The target is an alpha fucosidase A-like C-terminal domain-containing protein from rosids, possibly just one domain of it, with this sequence: MQLYTSFSAAVAEMLVQSTTKDLYLLPALPRDKWANGCVKGLKARGGVTVNICWQEGDLEEFGLWSMEENSVKRLHYRGTTITAKISTGKVYTFNRRLKCVKTYSL

The starting binder is a nanobody of 117 residues: DVQLVESGGGVVQPGGSLRLSCVASGYTSSILSTGWYRQAPGKEREKVAHILSDGRTFYADSAKGRFTISRDESKNTVYLQMNSLRPEDTAAYYCRALLLWDFREYWGQGTLVTVSS

Predicted structure:
């Protein structure tokens, strides 16, 4: 079971930073103090909401959805960047290598 | 776990109205989406409407203008108000919840709606 915590906005920026088109995953995670955790339902810029989980200081799973509009997002993690096409009304989940592993209908 | 119990189905004449209720219990604060689906005999199950935890709604084309989905958070209940019913609306109606934490789906047992003379 991953550790779940409540976060202020400042703490949220340590886990996900965003612009309209870019999402930076775990950009400032304090690995030695927060080795494991999950945050669910975190609102980000660009009209998206995310779930993010990490284990041993490393990304475990990332979920992403939007109800506002279809969009294209760039996901950034540890030097890797991928482009994801996001349709409204769907949830997309990604593994630690930023591969989309499953989708769900809202 | 989440449990969903539907009610409000029945037999109604064309042009009539019914209100379906879906009462949720268990870890309901983790629900991201609650919706109504229906399945007529010999047909695939299809979405009718959903309501998200933030209040946004979606309606299938067959439901727009006739059906309204709403939520009473104090009762953990989602409603489907169905007006101007047609024989084509005859189906088993199922409540479905999608959880935020793991995207697991939960389904109710269904409630039968029959629209006939």
């Amino acid at each position: 079971m991953q550790l779940y915590t409540s976060f202020s906005a400042a703490v949220a920026e340590m886990l996900v930073q965003s612009t309209t088109k870019d999402l930076y995953l775990l950009p400032a995670l304090p690995r030695d103090k927060w080795a494991n955790g999950c945050v669910k339902g975190l609102k980000a810029r660009g009209g998206v909401t995310v779930n993010i989980c990490w284990q041993e200081g490393d990304l475990e799973e990332f979920g992403l959805w939007s109800m506002e509009e279809n969009s294209v997002k760039r996901l950034h993690y540890r030097g890797t960047t991928i482009t994801a096409k996001i349709s409204t009304g769907k949830v997309y989940t990604f593994n630690r290598r930023l591969k989309c592993v499953k989708t769900y209908s809202l | 776990d989440v449990q969903l119990v539907e009610s409000g189905g029945g037999v109604v004449q064309p042009g009539g109205s019914l209100r379906l209720s879906c009462v949720a219990s268990g870890y309901t604060s983790s629900i991201l989406s609650t919706g109504w689906y229906r399945q007529a005999p010999g047909k695939e199950r299809e979405k009718v409407a959903h309501i998200l935890s933030d209040g946004r709604t979606f309606y299938a084309d067959s439901a727009k203008g006739r059906f309204t989905i709403s939520r009473d958070e104090s009762k953990n209940t989602v409603y489907l108000q169905m007006n101007s019913l047609r024989p084509e609306d005859t189906a088993a109606y199922y409540c479905r919840a999608l959880l935020l934490w793991d995207f697991r789906e939960y389904w109710g047992q269904g409630t039968l709606v029959t629209v006939s003379s």

The site combines target strand residues, including K40, G41, N51, W65, V91, T93, Y104 and S105, with the loop residues M67 and L106, the last residue of the target chain. The binder reaches it through all three complementarity-determining regions (CDRs) and the framework residue K47. Numbering is sequential along each chain and follows no antibody scheme.

All structures and binding effects here are computational predictions, with no experimental measurement behind them. Each step makes substitutions in the working design, the best binder so far, and is compared with it.

## Step 1: L98A

The CDR3 substitution L98A is far inferior by the score. The binder's leucine packs against target L106, whereas with alanine the complex cannot be modelled with confidence. Removing the branched end of the side chain probably takes away needed hydrophobic contact.

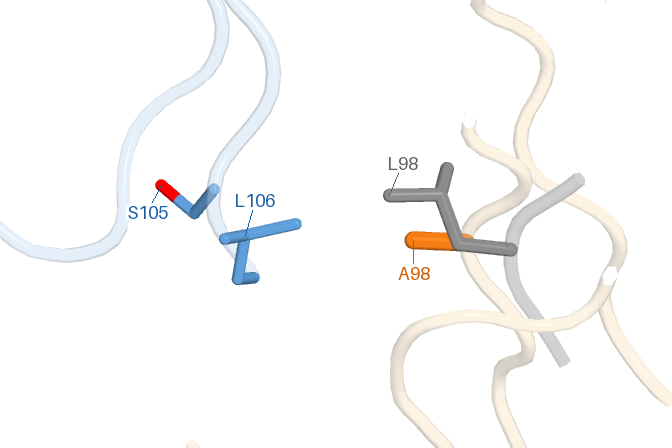
Binder L98A beside target S105 and L106, with the old side chain in gray, the new one in orange and target residues in blue. Only one of the repeated predictions is pictured each time, with dashes for its possible hydrogen bonds; the text follows the consensus of the predictions, so the two can differ.

## Step 2: L98G

With L98G, the score again finds the variant greatly inferior, and no reliable binding mode emerges. Glycine offers target L106 no side chain at all, and its flexibility may also loosen CDR3.

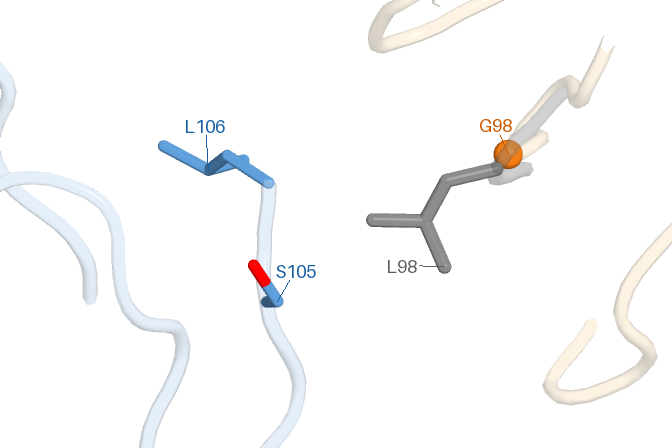
L98G laid onto the working design's pose, near target S105 and L106.

## Step 3: R56K

R56K, in CDR2, leaves the score essentially unchanged and is not adopted. Arginine lies against target M67 and forms a salt bridge with target E68. Lysine keeps the M67 contact but loses the bridge, and binder W101 loses its contact with target Y4. Neither lost interaction seems to contribute much to predicted binding.

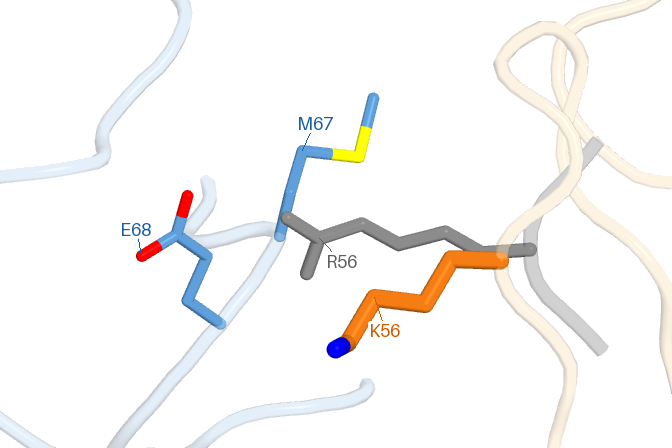
R56K with target M67 and E68.

## Step 4: S33A

By the score, the CDR1 substitution S33A is inferior. Serine sits against target L106, which alanine only grazes. Binder L98 gains a contact with target Y104, but this does not compensate. The hydroxyl may help fill a small space beside L106.

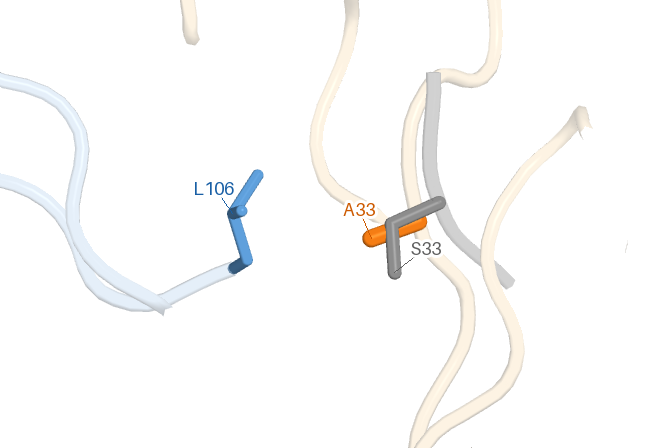
S33A beside target L106.

## Step 5: L32P/R56N

The pair L32P/R56N is inferior by a wide margin in the score, and its placement on the target is uncertain. Binder L32, in CDR1, normally contacts target W65 and L106. Proline would shrink that surface and constrain the backbone, while asparagine is shorter than R56 and lacks its charge. The two effects cannot be separated.

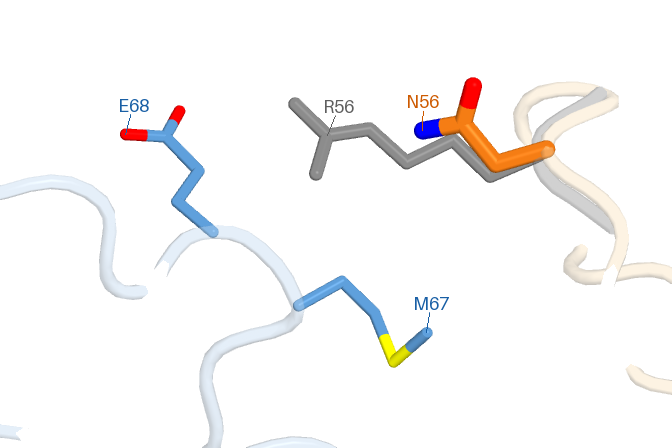
R56N, with the variant laid onto the working design's pose, near target M67 and E68.

## Step 6: L100K/F103L

Combining L100K/F103L in CDR3 gives a much inferior design by the score, with no dependable model of the complex. Binder L100 rests on target K40, G41 and W65, and F103 covers target W65, V91, T93 and Y104. Lysine would bring a positive charge near K40, and leucine would cover less of the largely nonpolar patch. Either could be responsible.

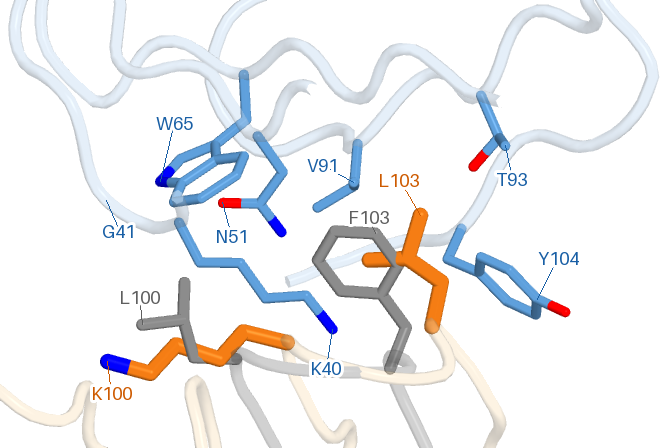
L100K and F103L among target K40, G41, N51, W65, V91, T93 and Y104.

## Step 7: S33L

S33L proves far inferior by the score. The serine's contact with target L106 gives way to a complex that cannot be confidently placed. Although leucine suits a hydrophobic neighbor chemically, there is probably too little room for it.

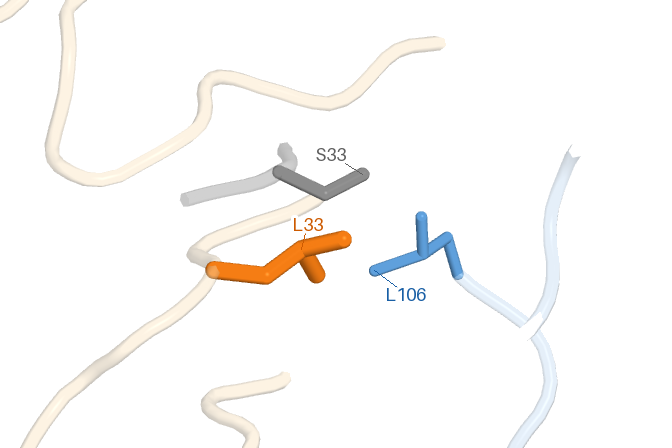
S33L next to target L106.

## Step 8: L98W

For L98W, the score shows a greatly inferior design, without a trustworthy binding mode. The large indole ring would likely crowd target L106, where leucine fits. Together with alanine and glycine, this suggests that binder position 98 needs a side chain of intermediate size.

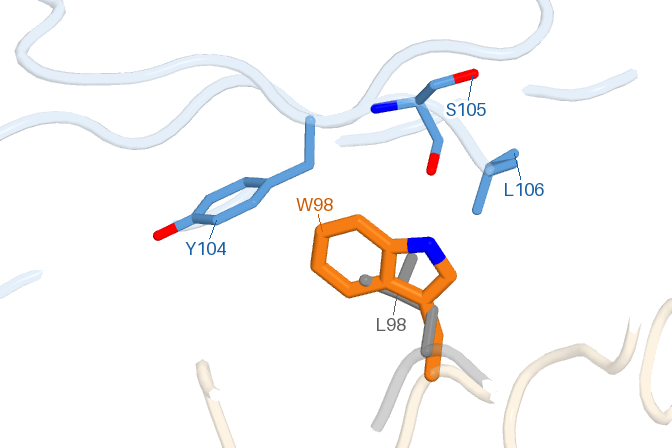
L98W laid onto the working design's pose, with target Y104, S105 and L106.

## Step 9: R96K/F103L

R96K/F103L, both in CDR3, is markedly inferior by the score. Binder R96 hydrogen bonds to the backbone of target S105 and L106, but lysine, lacking the broad guanidinium group, reaches only S105. Leucine at 103 keeps target V91 and Y104 and adds a backbone hydrogen bond to Y104, yet gives up W65 and T93.

Elsewhere, binder L98 gains contact with target Y104, and binder R56 loses its bridge to target E68. Both substitutions give up contacts, so neither can be singled out.

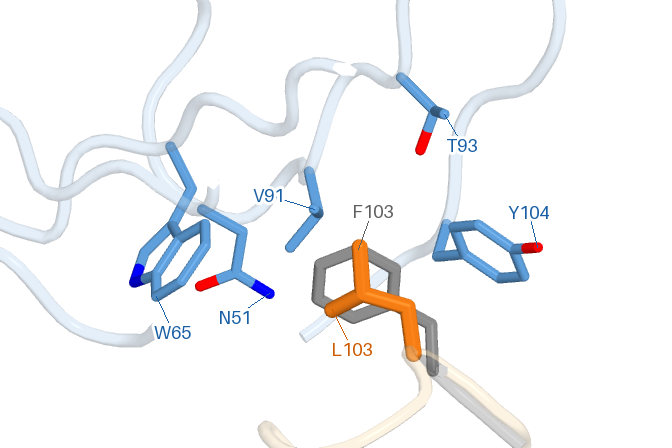
F103L with target N51, W65, V91, T93 and Y104.

## Step 10: S33I

The score rates S33I as far inferior, and the binder finds no convincing position on the target. Isoleucine branches close to the backbone and, like leucine, probably overfills the space by target L106. Serine outperforms both the smaller and the larger replacements.

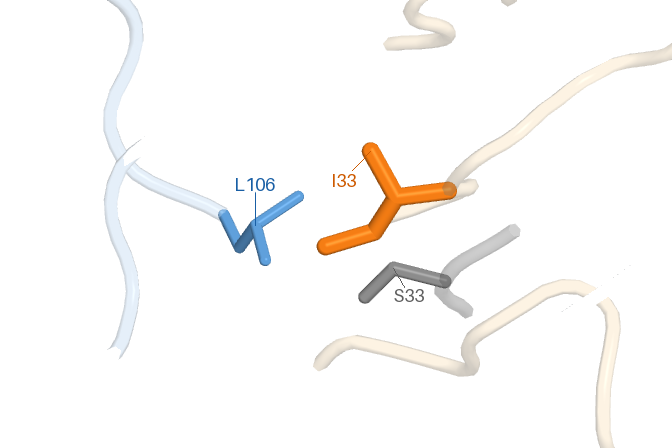
S33I beside target L106.

## Step 11: T57I/W101D

T57I/W101D is superior by the score and becomes the working design. In CDR2, T57 has no steady target contact, and isoleucine only brushes target M67. In CDR3, W101 packs against target Y4 and K40. Aspartate gives up that packing but keeps the backbone hydrogen bond to K40.

A negative charge near the target lysine may be favorable, although no salt bridge appears. The gain belongs to the pair, since neither substitution is tested alone.

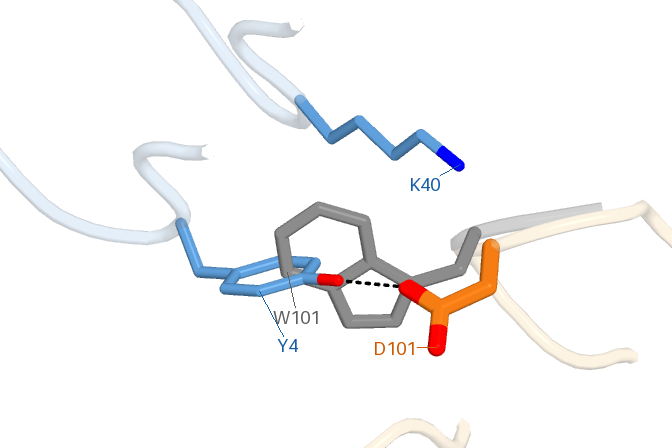
W101D with target Y4 and K40.

## Step 12: L52K/F103W

Introducing L52K/F103W makes the design far inferior by the score and leaves its binding mode unresolved. Binder L52, in CDR2, contacts target M67 and L106, nonpolar surroundings that are unlikely to suit a charged lysine. Tryptophan may also be too large for the patch occupied by F103.

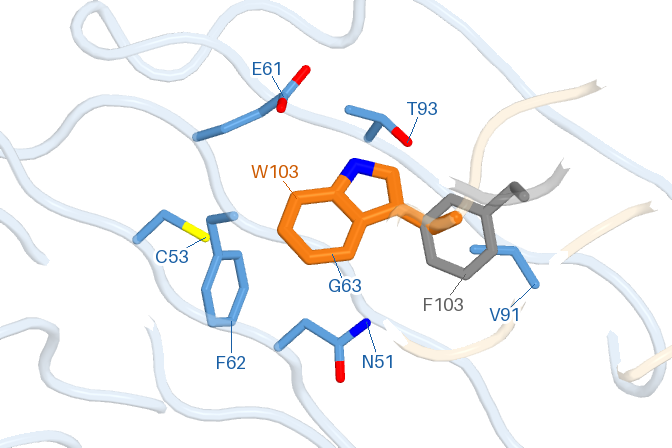
F103W with target N51, C53, E61, F62, G63, V91 and T93.

## Step 13: L52I

L52I on its own is inferior by the score. Isoleucine touches target M67 and L106 just as leucine does, though binder R56 loses its salt bridge to target E68. That loss carried no evident cost in step 3, so the contacts do not readily explain the result. The different branching may fit less closely.

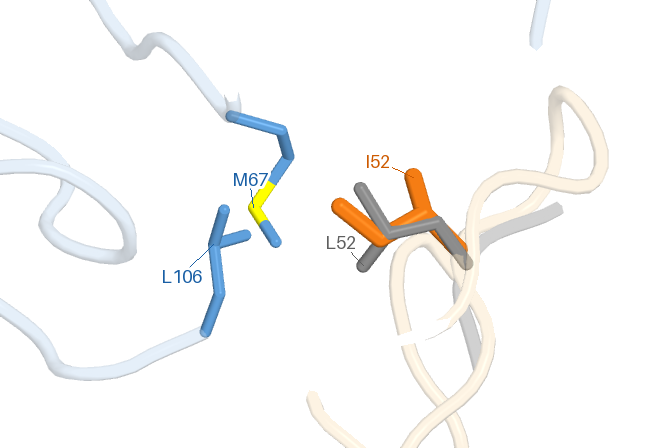
L52I with target M67 and L106.

## Step 14: R96E/F103Y

The score places R96E/F103Y as greatly inferior, and no reliable complex is predicted. Glutamate cannot donate the hydrogen bonds that R96 makes to the backbone of target S105 and L106, and it may be repelled by the chain's terminal carboxylate. Tyrosine adds a hydroxyl to the ring that covers target W65, V91, T93 and Y104, but its separate effect is unknown.

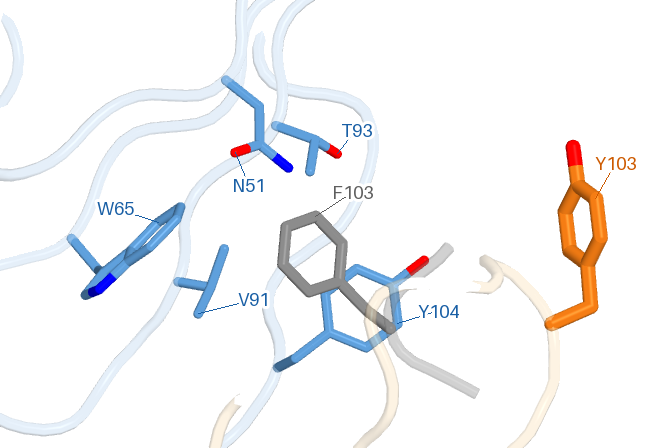
F103Y, with the variant laid onto the working design's pose, near target N51, W65, V91, T93 and Y104.

## Step 15: L100V

Substituting L100V yields an inferior design by the score. Valine retains the backbone hydrogen bond to target N51 and the contact with W65, but it no longer reaches K40 or G41. Leucine's extra carbon apparently lets it span this part of the site.

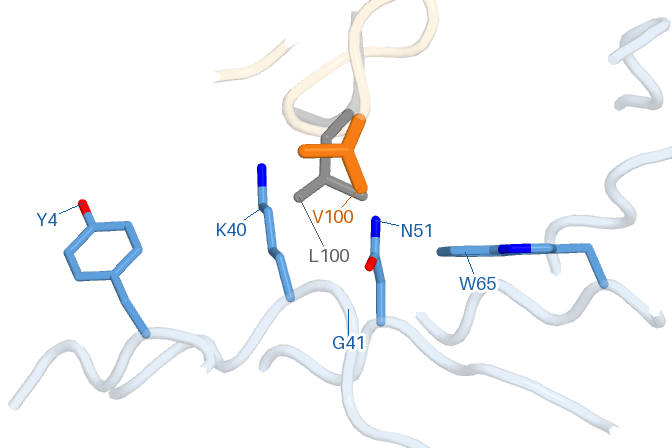
L100V among target Y4, K40, G41, N51 and W65.

## Step 16: L98H/F103W

L98H/F103W is far inferior by the score, and the model cannot place it with confidence. Histidine sets a polar ring where leucine met target L106, while tryptophan enlarges the ring facing target W65, V91, T93 and Y104. Earlier steps make position 98 a plausible culprit, but do not clear position 103.

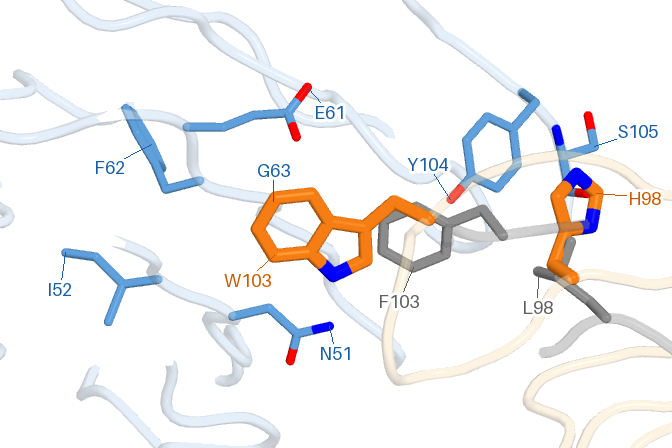
L98H and F103W with target N51, I52, E61, F62, G63, Y104 and S105.

## Step 17: S53N

By the score, S53N in CDR2 is superior, and it joins T57I/W101D in the working design. Neither serine nor asparagine makes a steady contact with the target, so direct interactions do not explain the gain. Asparagine may favor a loop shape that positions its neighbors better.

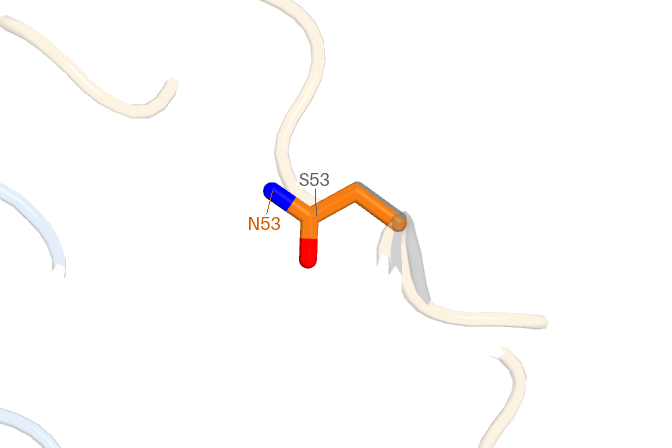
S53N, with no target residue close enough to be drawn.

## Step 18: L32Y/H50M

The double substitution L32Y/H50M is inferior by a large margin in the score. Tyrosine keeps the leucine's contacts with target W65 and L106 and adds a hydrogen bond to W65. Methionine, in CDR2, still touches target M67 and L106 but lacks the histidine's hydrogen bond to the L106 backbone.

Binder F58 gains contact with target M67, while binder S33 and L52 both lose L106, and L52 also loses M67. The new contacts seem not to repay the looser fit around L106, whichever substitution causes it.

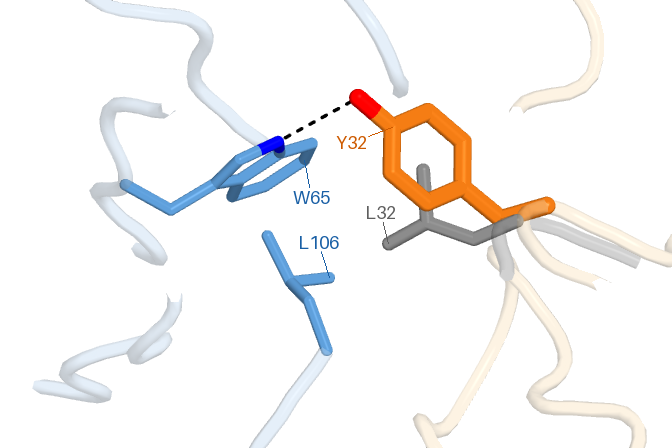
L32Y with target W65 and L106.

## The final design

The best design carries S53N/T57I/W101D and is far superior to the starting nanobody by the score. Its sequence is: DVQLVESGGGVVQPGGSLRLSCVASGYTSSILSTGWYRQAPGKEREKVAHILNDGRIFYADSAKGRFTISRDESKNTVYLQMNSLRPEDTAAYYCRALLLDDFREYWGQGTLVTVSS

Its interface is predicted with confidence and keeps most of the original contacts. Binder D54 forms a salt bridge with target K43, binder H50 also touches target M67, and binder D101 lies against target K40. Binder R56 rests on M67 without the bridge to target E68.

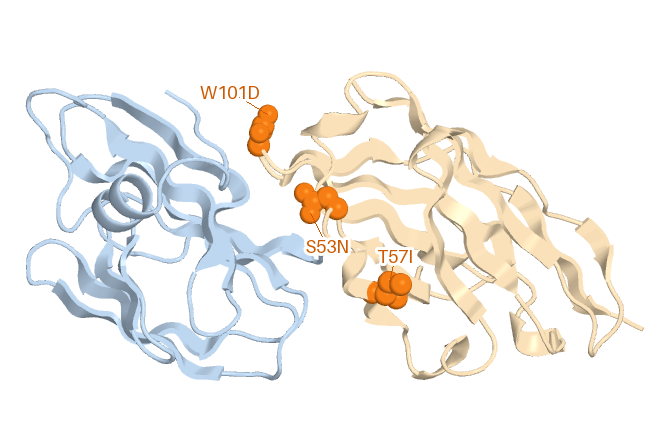
The final complex, with the target in pale blue, the binder in pale orange and the side chains that differ from the start as orange spheres.

## What this target wants from a binder

The predictions favor a close fit around the target's terminal L106. Binder L32, S33, L52 and L98 enclose its side chain, while K47, H50 and R96 hydrogen bond to its backbone. Single substitutions support leucine at 52 and 98 and serine at 33. Keeping L32, H50 and R96 also looks prudent, though they were changed only in pairs.

Along the target strands, the models prefer leucine at binder position 100, long enough to span target K40, G41 and W65. Phenylalanine at 103 covers target W65, V91, T93 and Y104, and every pair that replaced it scored much lower.

Predicted gains come from the edges: binder N53, and I57 together with D101. Position 56 tolerates lysine as well as arginine. The predictions argue against added bulk at 33, a much smaller or larger residue at 98, a shorter one at 100, and changes that cost hydrogen bonds to the end of the target chain.